# Nanobody substitutions against a RelE/StbE family toxin

The target is a bacterial type II toxin-antitoxin system mRNA interferase toxin of the RelE/StbE family.

Target sequence: MKIFPTSAFKKSFKKLPKEIQKSAIGKDKLFRSDPYSPQIKTHKLKGKLSKFWSYSVSYEYRIVFEFINQQTVIYHDIGTHKVYK

Starting nanobody (VHH), numbered sequentially along the chain: QLQLVESGGGLVQAGGSLRLSCTASGRTFLMGWFRQGPGKEREFVARIMVNSGSTYYADSVKGRFTISRDNAKNTLYLQMNSLKSEDTAVYYCAAQSVPAGPFEEDFYSWGKGTRVTVSS

Backbone model:
């Protein structure tokens, strides 16, 4: 699986607490192995955001992403549920 | 359209083993097995991620069933060991050719099913 972070994702990631950055790195490894792992609660977003997906990094923090194809993913943003807006 | 053809169902005694097969006509993102027992709703059994080989099992079959795939034959397997009467069901091969939620059953392609009967 190939993952391409956007510049927005990279900027958001750098602003996160170090504990959350560490959790995101761990969950990224799990996502690459199994994007449907129950541990990360991956789901498709609804409404205007329906081409986007989200998975949990921690209680409040999520990664918003898009499947381009079966092997390629774009990481769009990371943060609290405000990233859906 | 993705075509899925199951085989390997039959009658088996409790404690016995059976291997189900499913051949897919095209590329898949995820393949899995569901089952429907008499008078019951269809339930998840197991699935495998095609690219990574990562697996996930329903609690009721953990340690007894093994899902696997032969990439060259585009064939999904379910090895069922230590069979119980409650495993009696029609077993359906299912697949997603594009990513969707793991529990979004409307986005699966389905086989016609193969019957497994476990006698005591």
């Amino acid at each position: 699986m190939k993952i391409f972070p956007t510049s927005a994702f990279k900027k958001s990631f750098k602003k996160l607490p170090k504990e959350i950055q560490k959790s995101a790195i761990g969950k990224d490894k799990l996502f690459r192995s199994d994007p449907y792992s129950p541990q990360i609660k991956t789901h498709k977003l609804k409404g205007k955001l329906s081409k986007f997906w989200s998975y949990s990094v921690s209680y409040e923090y999520r990664i918003v992403f898009e499947f381009i194809n079966q092997q390629t993913v774009i990481y769009h943003d990371i943060g609290t549920h405000k990233v859906y807006k | 359209q993705l075509q899925l053809v199951e085989s390997g169902g039959g009658l088996v005694q409790a404690g016995g083993s059976l291997r189900l097969s499913c051949t897919a006509s095209g590329r898949t993102f995820l393949m899995g097995w569901f089952r429907q027992g008499p008078g019951k709703e269809r339930e998840f059994v197991a699935r495998i991620m095609v690219n990574s080989g990562s697996t996930y099992y329903a609690d009721s079959v953990k340690g007894r069933f093994t899902i696997s795939r032969d990439n060259a034959k585009n064939t999904l397997y379910l090895q069922m060991n230590s069979l119980k009467s409650e495993d009696t069901a029609v077993y359906y091969c299912a697949a997603q050719s594009v990513p969707a939620g793991p529990f979004e059953e409307d986005f699966y392609s389905w086989g016609k099913g193969t019957r497994v009967t476990v006698s005591s």

The structures and binding effects described here all come from computation, and none is an experimental measurement.

## Around target residues S33 to P38

Design 1. What happens when the starting binder takes M49->V and S52->H together?

Result: The pair is predicted to weaken binding. In the parent, binder M49 rests against target P35, while binder S52 sits against target S33 and hydrogen-bonds to its backbone. The variant cannot be placed reliably on the target. Valine may fall short of the proline, or histidine may crowd the backbone, but the two effects cannot be separated.

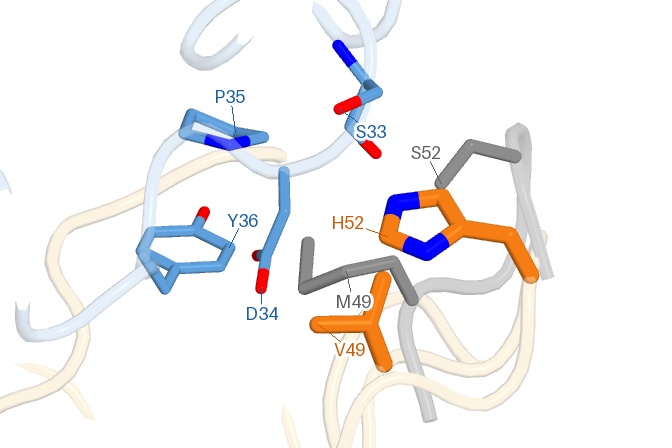
S52->H and M49->V near target S33, D34, P35 and Y36, with old side chains in gray, new ones in orange and target residues in blue. The close-ups each come from a single predicted structure, whose polar contacts are dashed; the text counts only contacts that most of the models share.

Design 2. How does L30->F, in the binder's CDR1 loop, compare with the starting design?

Result: It comes out behind in the prediction. Binder L30 lies against the ring of target Y36, and with phenylalanine no dependable complex emerges. Both side chains are hydrophobic, so the likely difficulty is the size or shape of the ring.

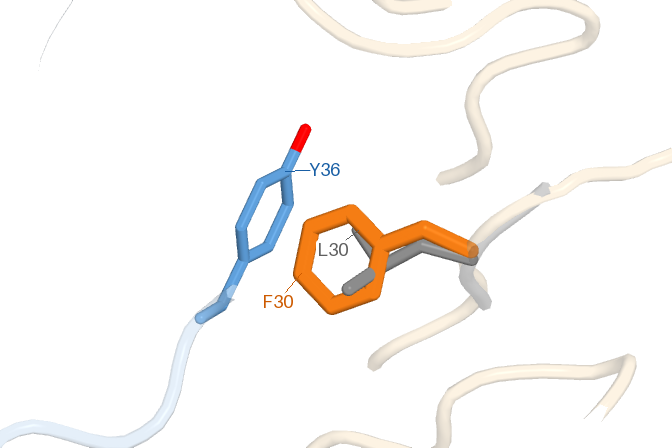
L30->F beside target Y36, with the variant overlaid on the parent's pose.

Design 3. What do S52->Y in CDR2 and P102->Q in CDR3 do together?

Result: They are expected to hurt. The parent meets target S33 through S52 and target Y36 through P102, whereas the variant's contacts are uncertain. Tyrosine adds bulk at a close backbone contact, and glutamine replaces a rigid nonpolar ring with a flexible polar chain. Either could be responsible.

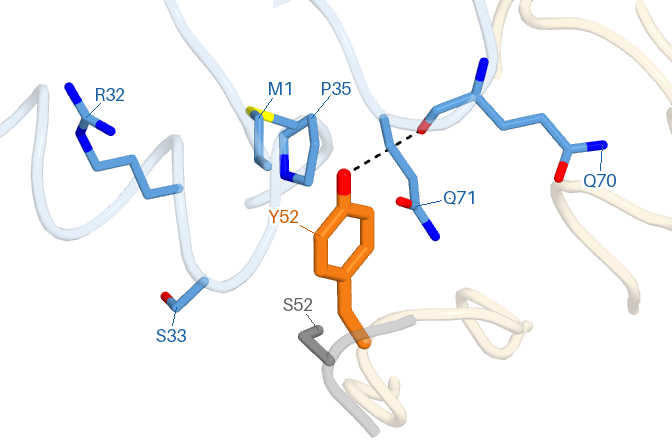
S52->Y with target M1, R32, S33, P35, Q70 and Q71.

Design 4. What is the effect of Q96->V, near the start of the binder's CDR3?

Result: This design is expected to be a weaker binder. Binder Q96 hydrogen-bonds to target Y36. Valine is shorter and its side chain cannot form such a bond, which plausibly explains the loss, although the variant's position on the target is unresolved.

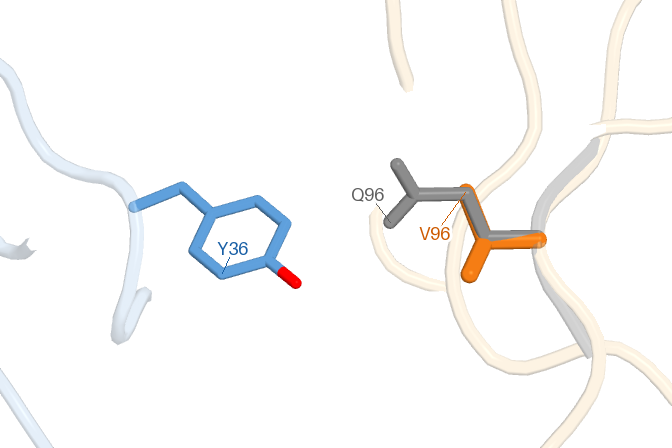
Q96->V and target Y36, with the variant superimposed on the parent's pose.

Design 5. How does the binder fare with Y56->G, just past the CDR2 turn?

Result: The substitution is predicted to weaken binding. Binder Y56 leans on target P38, a common pairing of aromatic ring and proline. Glycine removes that surface and may also loosen the backbone. No trustworthy arrangement is found for the variant.

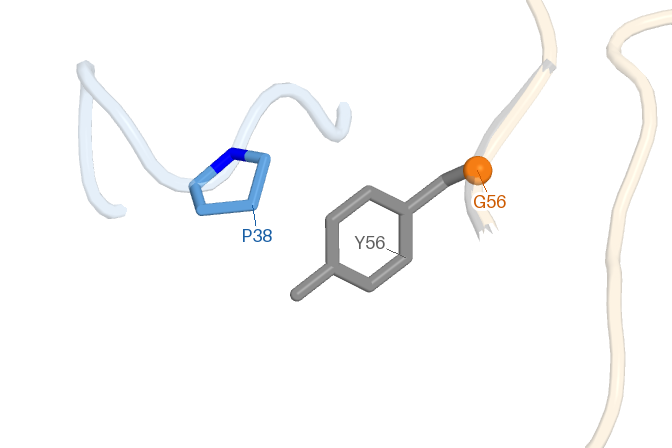
Y56->G and target P38, with the variant placed in the parent's pose.

Design 6. What does S52->T do by itself?

Result: It comes out ahead in the prediction and becomes the new parent. Like serine, binder T52 sits against target S33 and hydrogen-bonds to its backbone. These unchanged contacts do not explain the gain. Threonine keeps the hydroxyl, and its extra methyl group may improve the fit or restrict the side chain's rotation.

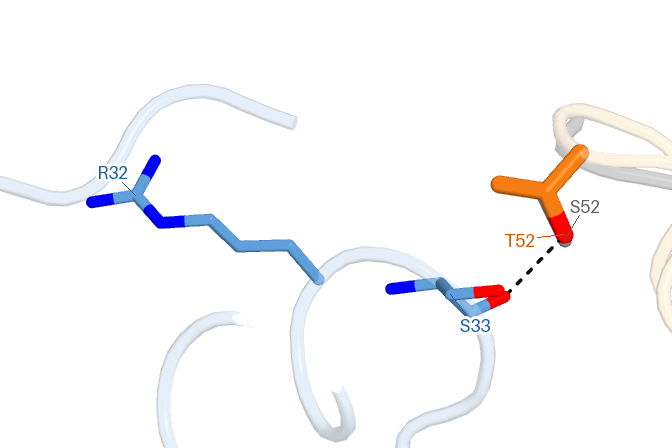
S52->T next to target R32 and S33.

## CDR1 and CDR3 at target Y36, F67 and Q70

Design 7. On the parent carrying T52, what follows from P99->E and P102->G?

Result: A much weaker binder is expected. In the parent, P99 contacts target F67 and P102 contacts target Y36, each setting a proline against an aromatic ring. The variant has no well-defined binding mode. Losing both prolines probably makes CDR3 more flexible, and glutamate puts a charge where there was a nonpolar contact.

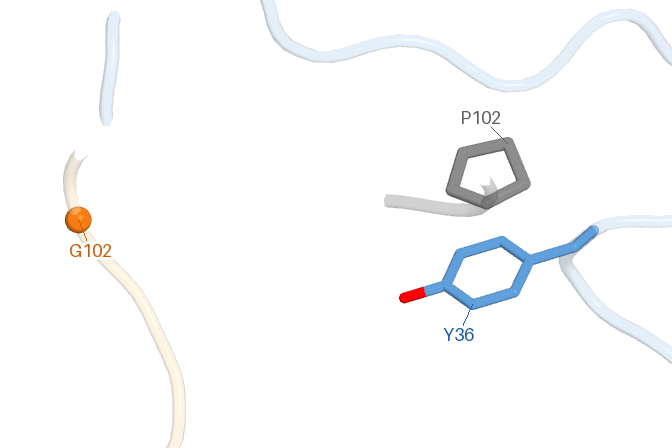
P102->G near target Y36, with the variant overlaid on the parent's pose.

Design 8. How do A100->S and F103->K, both in CDR3, affect the binder?

Result: Together they are predicted to strengthen binding, and both join T52 in the parent. Binder S100 keeps the backbone hydrogen bond that alanine makes to target Y36. Neither F103 nor K103 of the binder engages the target consistently. The loop becomes more polar, but the contacts offer no explanation, and neither substitution can be credited alone.

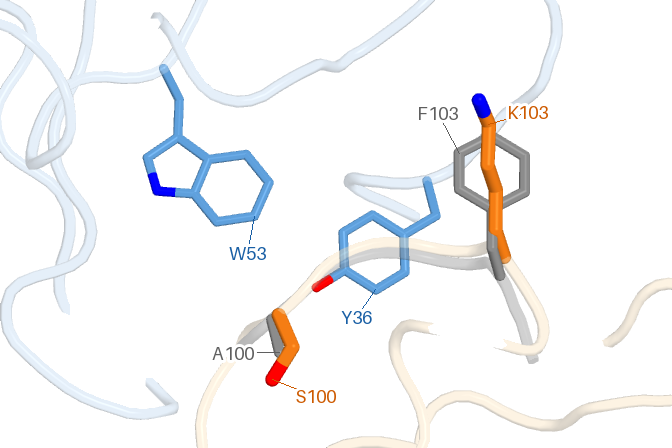
A100->S and F103->K with target Y36 and W53.

Design 9. What happens when this parent takes T28->S and F29->V in CDR1?

Result: The design comes out behind in the prediction. Binder F29 spans target Y36, F67 and Q70, while V29 reaches only Q70. Binder T28 grazes target Q70, and S28 has no lasting contact. Elsewhere, binder M49 gains contact with target Y36, but the hydrogen bonds from binder N51 to the target Q70 backbone and from binder Q96 to target Y36 disappear. Losing the aromatic ring seems the likelier cause, though it is not tested alone.

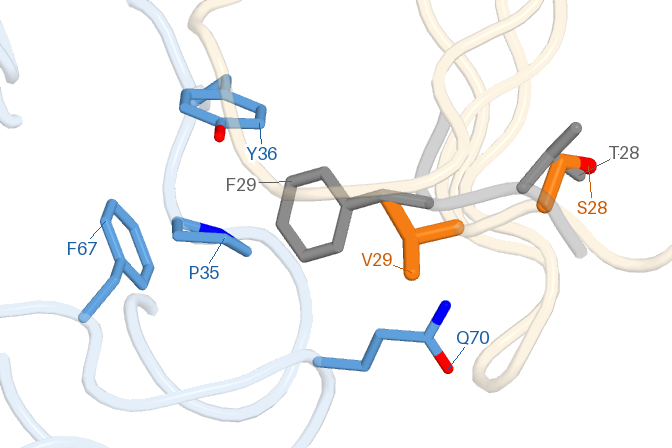
F29->V and T28->S with target P35, Y36, F67 and Q70.

Design 10. How does Q96->Y compare with the parent?

Result: It is expected to hurt badly. The parent's Q96 hydrogen-bonds to target Y36, and the variant yields no credible complex. Tyrosine can form hydrogen bonds too, but from the end of a long, rigid ring. Taken with design 4, this suggests that the site needs glutamine's reach and shape as well as its polarity.

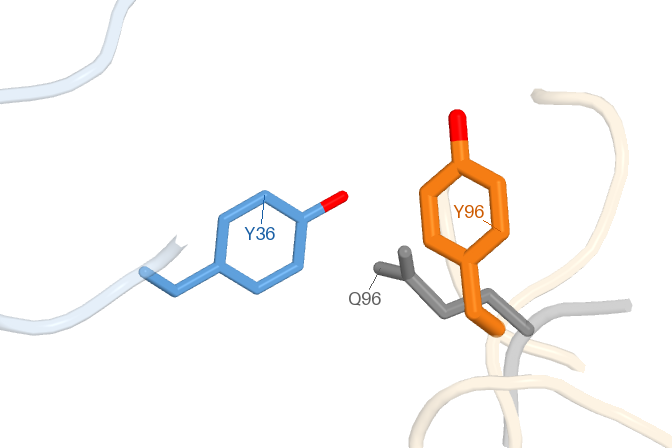
Q96->Y beside target Y36, with the variant set onto the parent's pose.

Design 11. What is the combined effect of R27->Q and P99->V?

Result: The pair is predicted to weaken binding sharply. Binder R27 only brushes target Q70, while binder P99 rests on target F67. Where the new side chains would sit is unclear. Valine is nonpolar but lacks proline's backbone constraint, which may matter here, although the lost arginine charge could also contribute.

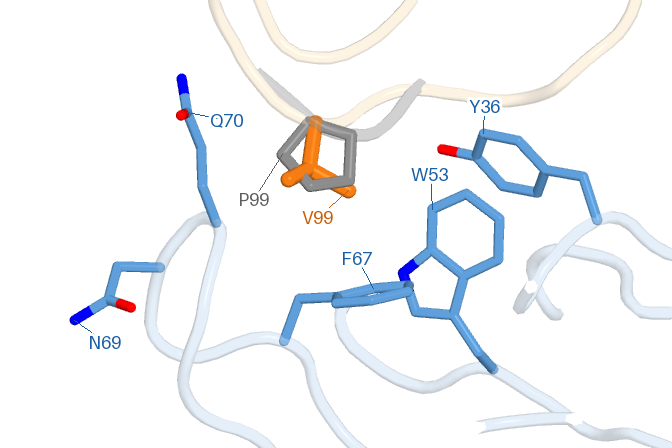
P99->V among target Y36, W53, F67, N69 and Q70.

Design 12. Where do F29->Y and Q96->R leave the binder?

Result: It comes out far behind in the prediction, with no reliable placement. Both original residues meet target Y36: binder Q96 by a hydrogen bond, and binder F29 by packing that extends to target F67 and Q70. An added hydroxyl and a longer, charged side chain might each disturb this shared site.

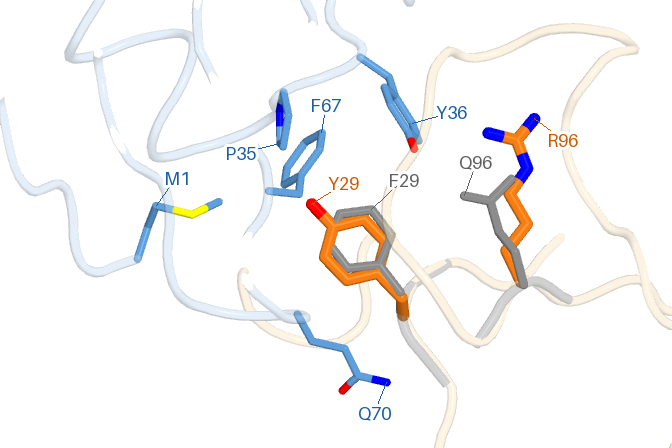
F29->Y and Q96->R with target M1, P35, Y36, F67 and Q70, the variant superimposed on the parent's pose.

## The middle of CDR3 and its surroundings

Design 13. What does P99->A do on its own?

Result: Alanine is predicted to weaken binding. Binder A99 still touches target F67, as proline does, so a lost contact does not account for the difference. Proline may offer more surface or hold CDR3 in a suitable shape, a reading that also fits designs 7 and 11.

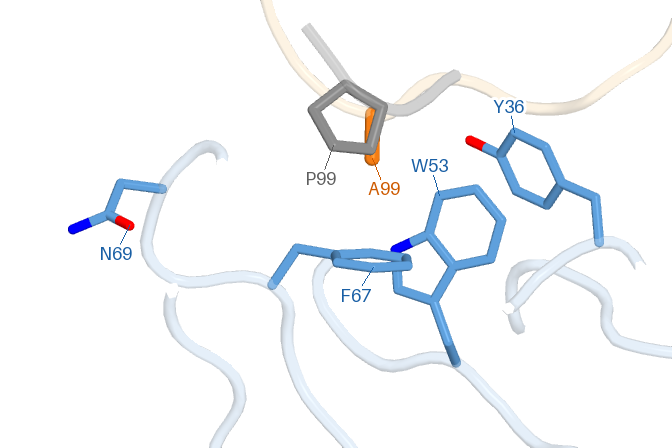
P99->A with target Y36, W53, F67 and N69.

Design 14. How does the parent respond to M49->Y and S100->F?

Result: The variant is expected to be a far weaker binder. In the parent, M49 lies along target D34 and P35, and S100 bonds through its backbone to target Y36. The new contacts cannot be established. A flexible side chain and a small one both become bulky rings, so crowding at either site is plausible.

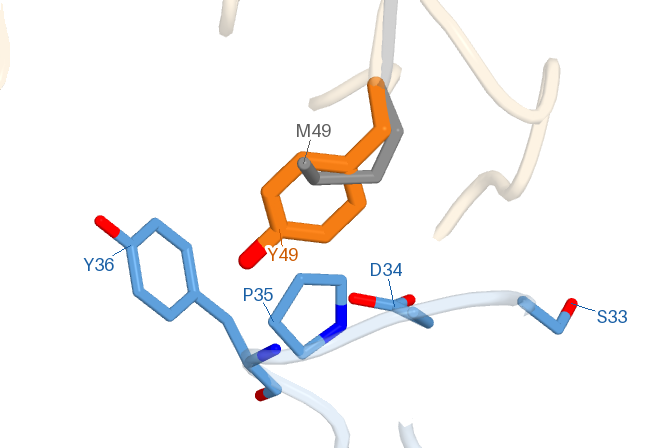
M49->Y with target S33, D34, P35 and Y36, the variant overlaid on the parent's pose.

Design 15. What is the effect of G101->S?

Result: This substitution is expected to hurt greatly. Binder G101 makes a backbone hydrogen bond to target Y36, and with serine the complex is no longer well defined. Serine has the same backbone groups, but glycine can adopt angles that strain other residues. The loop may depend on that freedom.

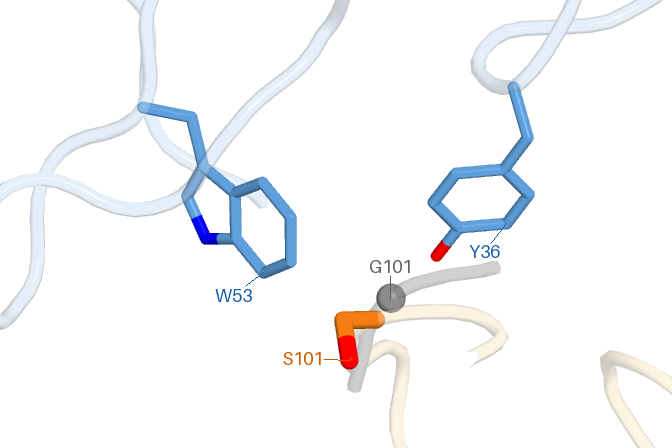
G101->S near target Y36 and W53.

Design 16. What comes of pairing T28->Q with Q96->W?

Result: In the prediction, the pair falls far behind the parent and gives no dependable bound structure. Binder T28 has only a glancing contact with target Q70, whereas binder Q96 hydrogen-bonds to target Y36. Tryptophan is the stronger suspect, since another aromatic residue there is enough for a large predicted loss in design 10.

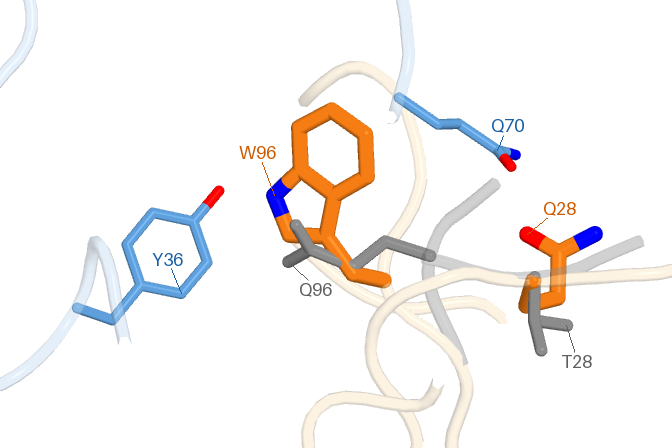
Q96->W and T28->Q with target Y36 and Q70, the variant placed in the parent's pose.

Design 17. How does the binder fare with S100->N and Y108->A?

Result: It is expected to be a stronger binder, and both substitutions are carried forward. Binder N100 retains the backbone hydrogen bond to target Y36 and adds a hydrogen bond to target K44. Asparagine reaches farther than serine, and its amide oxygen suits a lysine partner. Binder position 108 has no persistent target contact before or after. The new bond is a reasonable explanation, but a contribution from A108 cannot be excluded.

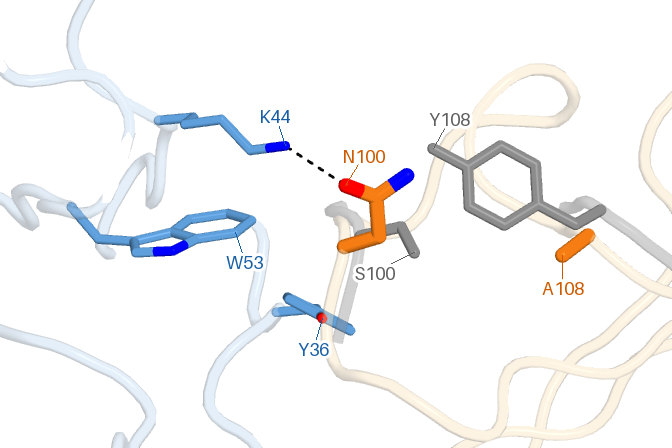
S100->N and Y108->A with target Y36, K44 and W53.

Design 18. On this parent, what do N100->E and G101->F do?

Result: They are predicted to weaken binding severely. The parent's N100 and G101 both make backbone hydrogen bonds to target Y36, and N100 also reaches target K44. Glutamate could in principle pair with that lysine, but the variant's placement is too uncertain to tell. Given design 15, losing the glycine may be sufficient, so glutamate's own effect remains unknown.

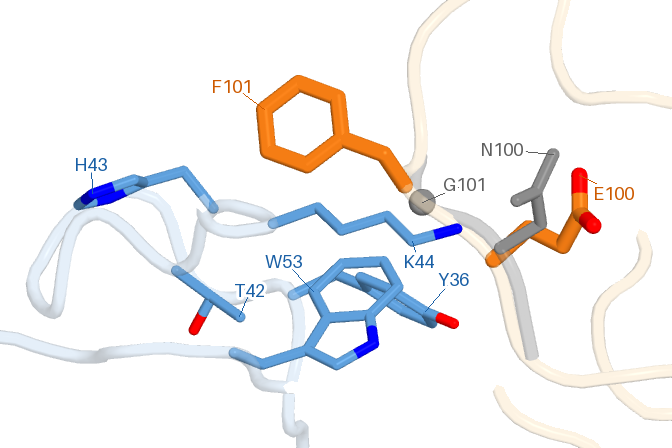
G101->F and N100->E with target Y36, T42, H43, K44 and W53.

Design 19. How does G101->L alone compare with the parent?

Result: It comes out behind in the prediction. Binder L101 settles against target W53 but gives up glycine's backbone hydrogen bond to target Y36. Other contacts shift as well. Binder R27 gains a backbone hydrogen bond to target Q70, and binder M49 and P99 meet target Y36 and N69, respectively, while binder L30 and Q96 lose their contacts with target Y36. Leucine costs less than serine does in design 15, so size alone is not the explanation. Its new packing may partly offset a change in loop shape.

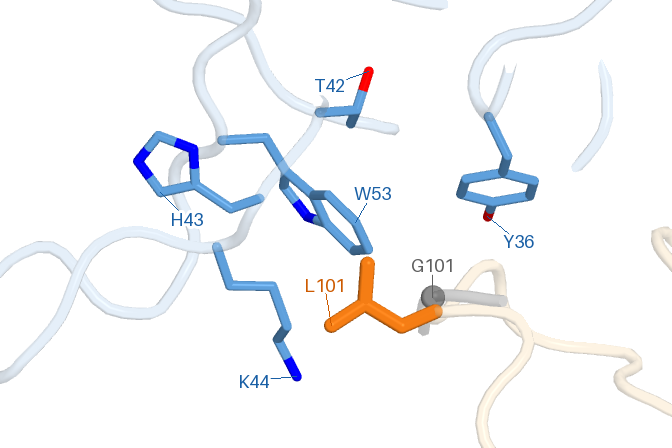
G101->L with target Y36, T42, H43, K44 and W53.

## The whole interface

Design 17 is the best of the series. It differs from the start by S52->T, A100->N, F103->K and Y108->A, and comes out far ahead of it in the prediction. Confidence in its modelled interface is moderate.

Its sequence: QLQLVESGGGLVQAGGSLRLSCTASGRTFLMGWFRQGPGKEREFVARIMVNTGSTYYADSVKGRFTISRDNAKNTLYLQMNSLKSEDTAVYYCAAQSVPNGPKEEDFASWGKGTRVTVSS

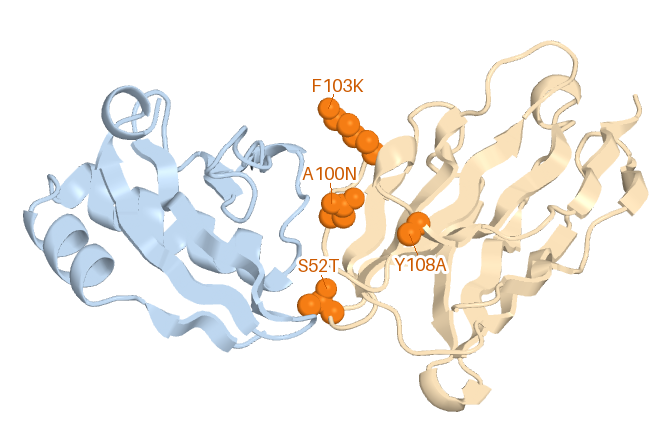
The final complex, with the target in pale blue, the binder in pale orange and side chains that differ from the start as orange spheres.

The predictions favor a binder that surrounds target Y36. Binder F29, L30 and P102 supply nonpolar surface, Q96 supplies a hydrogen bond, and positions 100 and 101 bond through their backbones. Glutamine is preferred at 96 and glycine at 101. A modestly sized polar residue appears to suit position 100, where asparagine also reaches target K44. Nearby, binder F29 and P99 cover target F67, while binder R27, N51 and S97 hydrogen-bond to target Q70.

Along target S33 to P38, the predictions favor threonine at binder position 52 and tyrosine at 56. The best design also keeps M49 against target D34 and P35, and meets the acidic D34 with a salt bridge from binder R47 and a hydrogen bond from binder S54, though neither of those two is varied. Binder K103 and A108 arrive in favorable pairs, and their own value is unknown.

The predictions argue most directly against replacing binder Q96, P99 or G101, enlarging L30 to phenylalanine, or stripping away the Y56 side chain. With less certainty, because the substitutions come in pairs, they also disfavor shrinking F29, replacing P102, or putting bulky rings at positions 49, 52 and 100.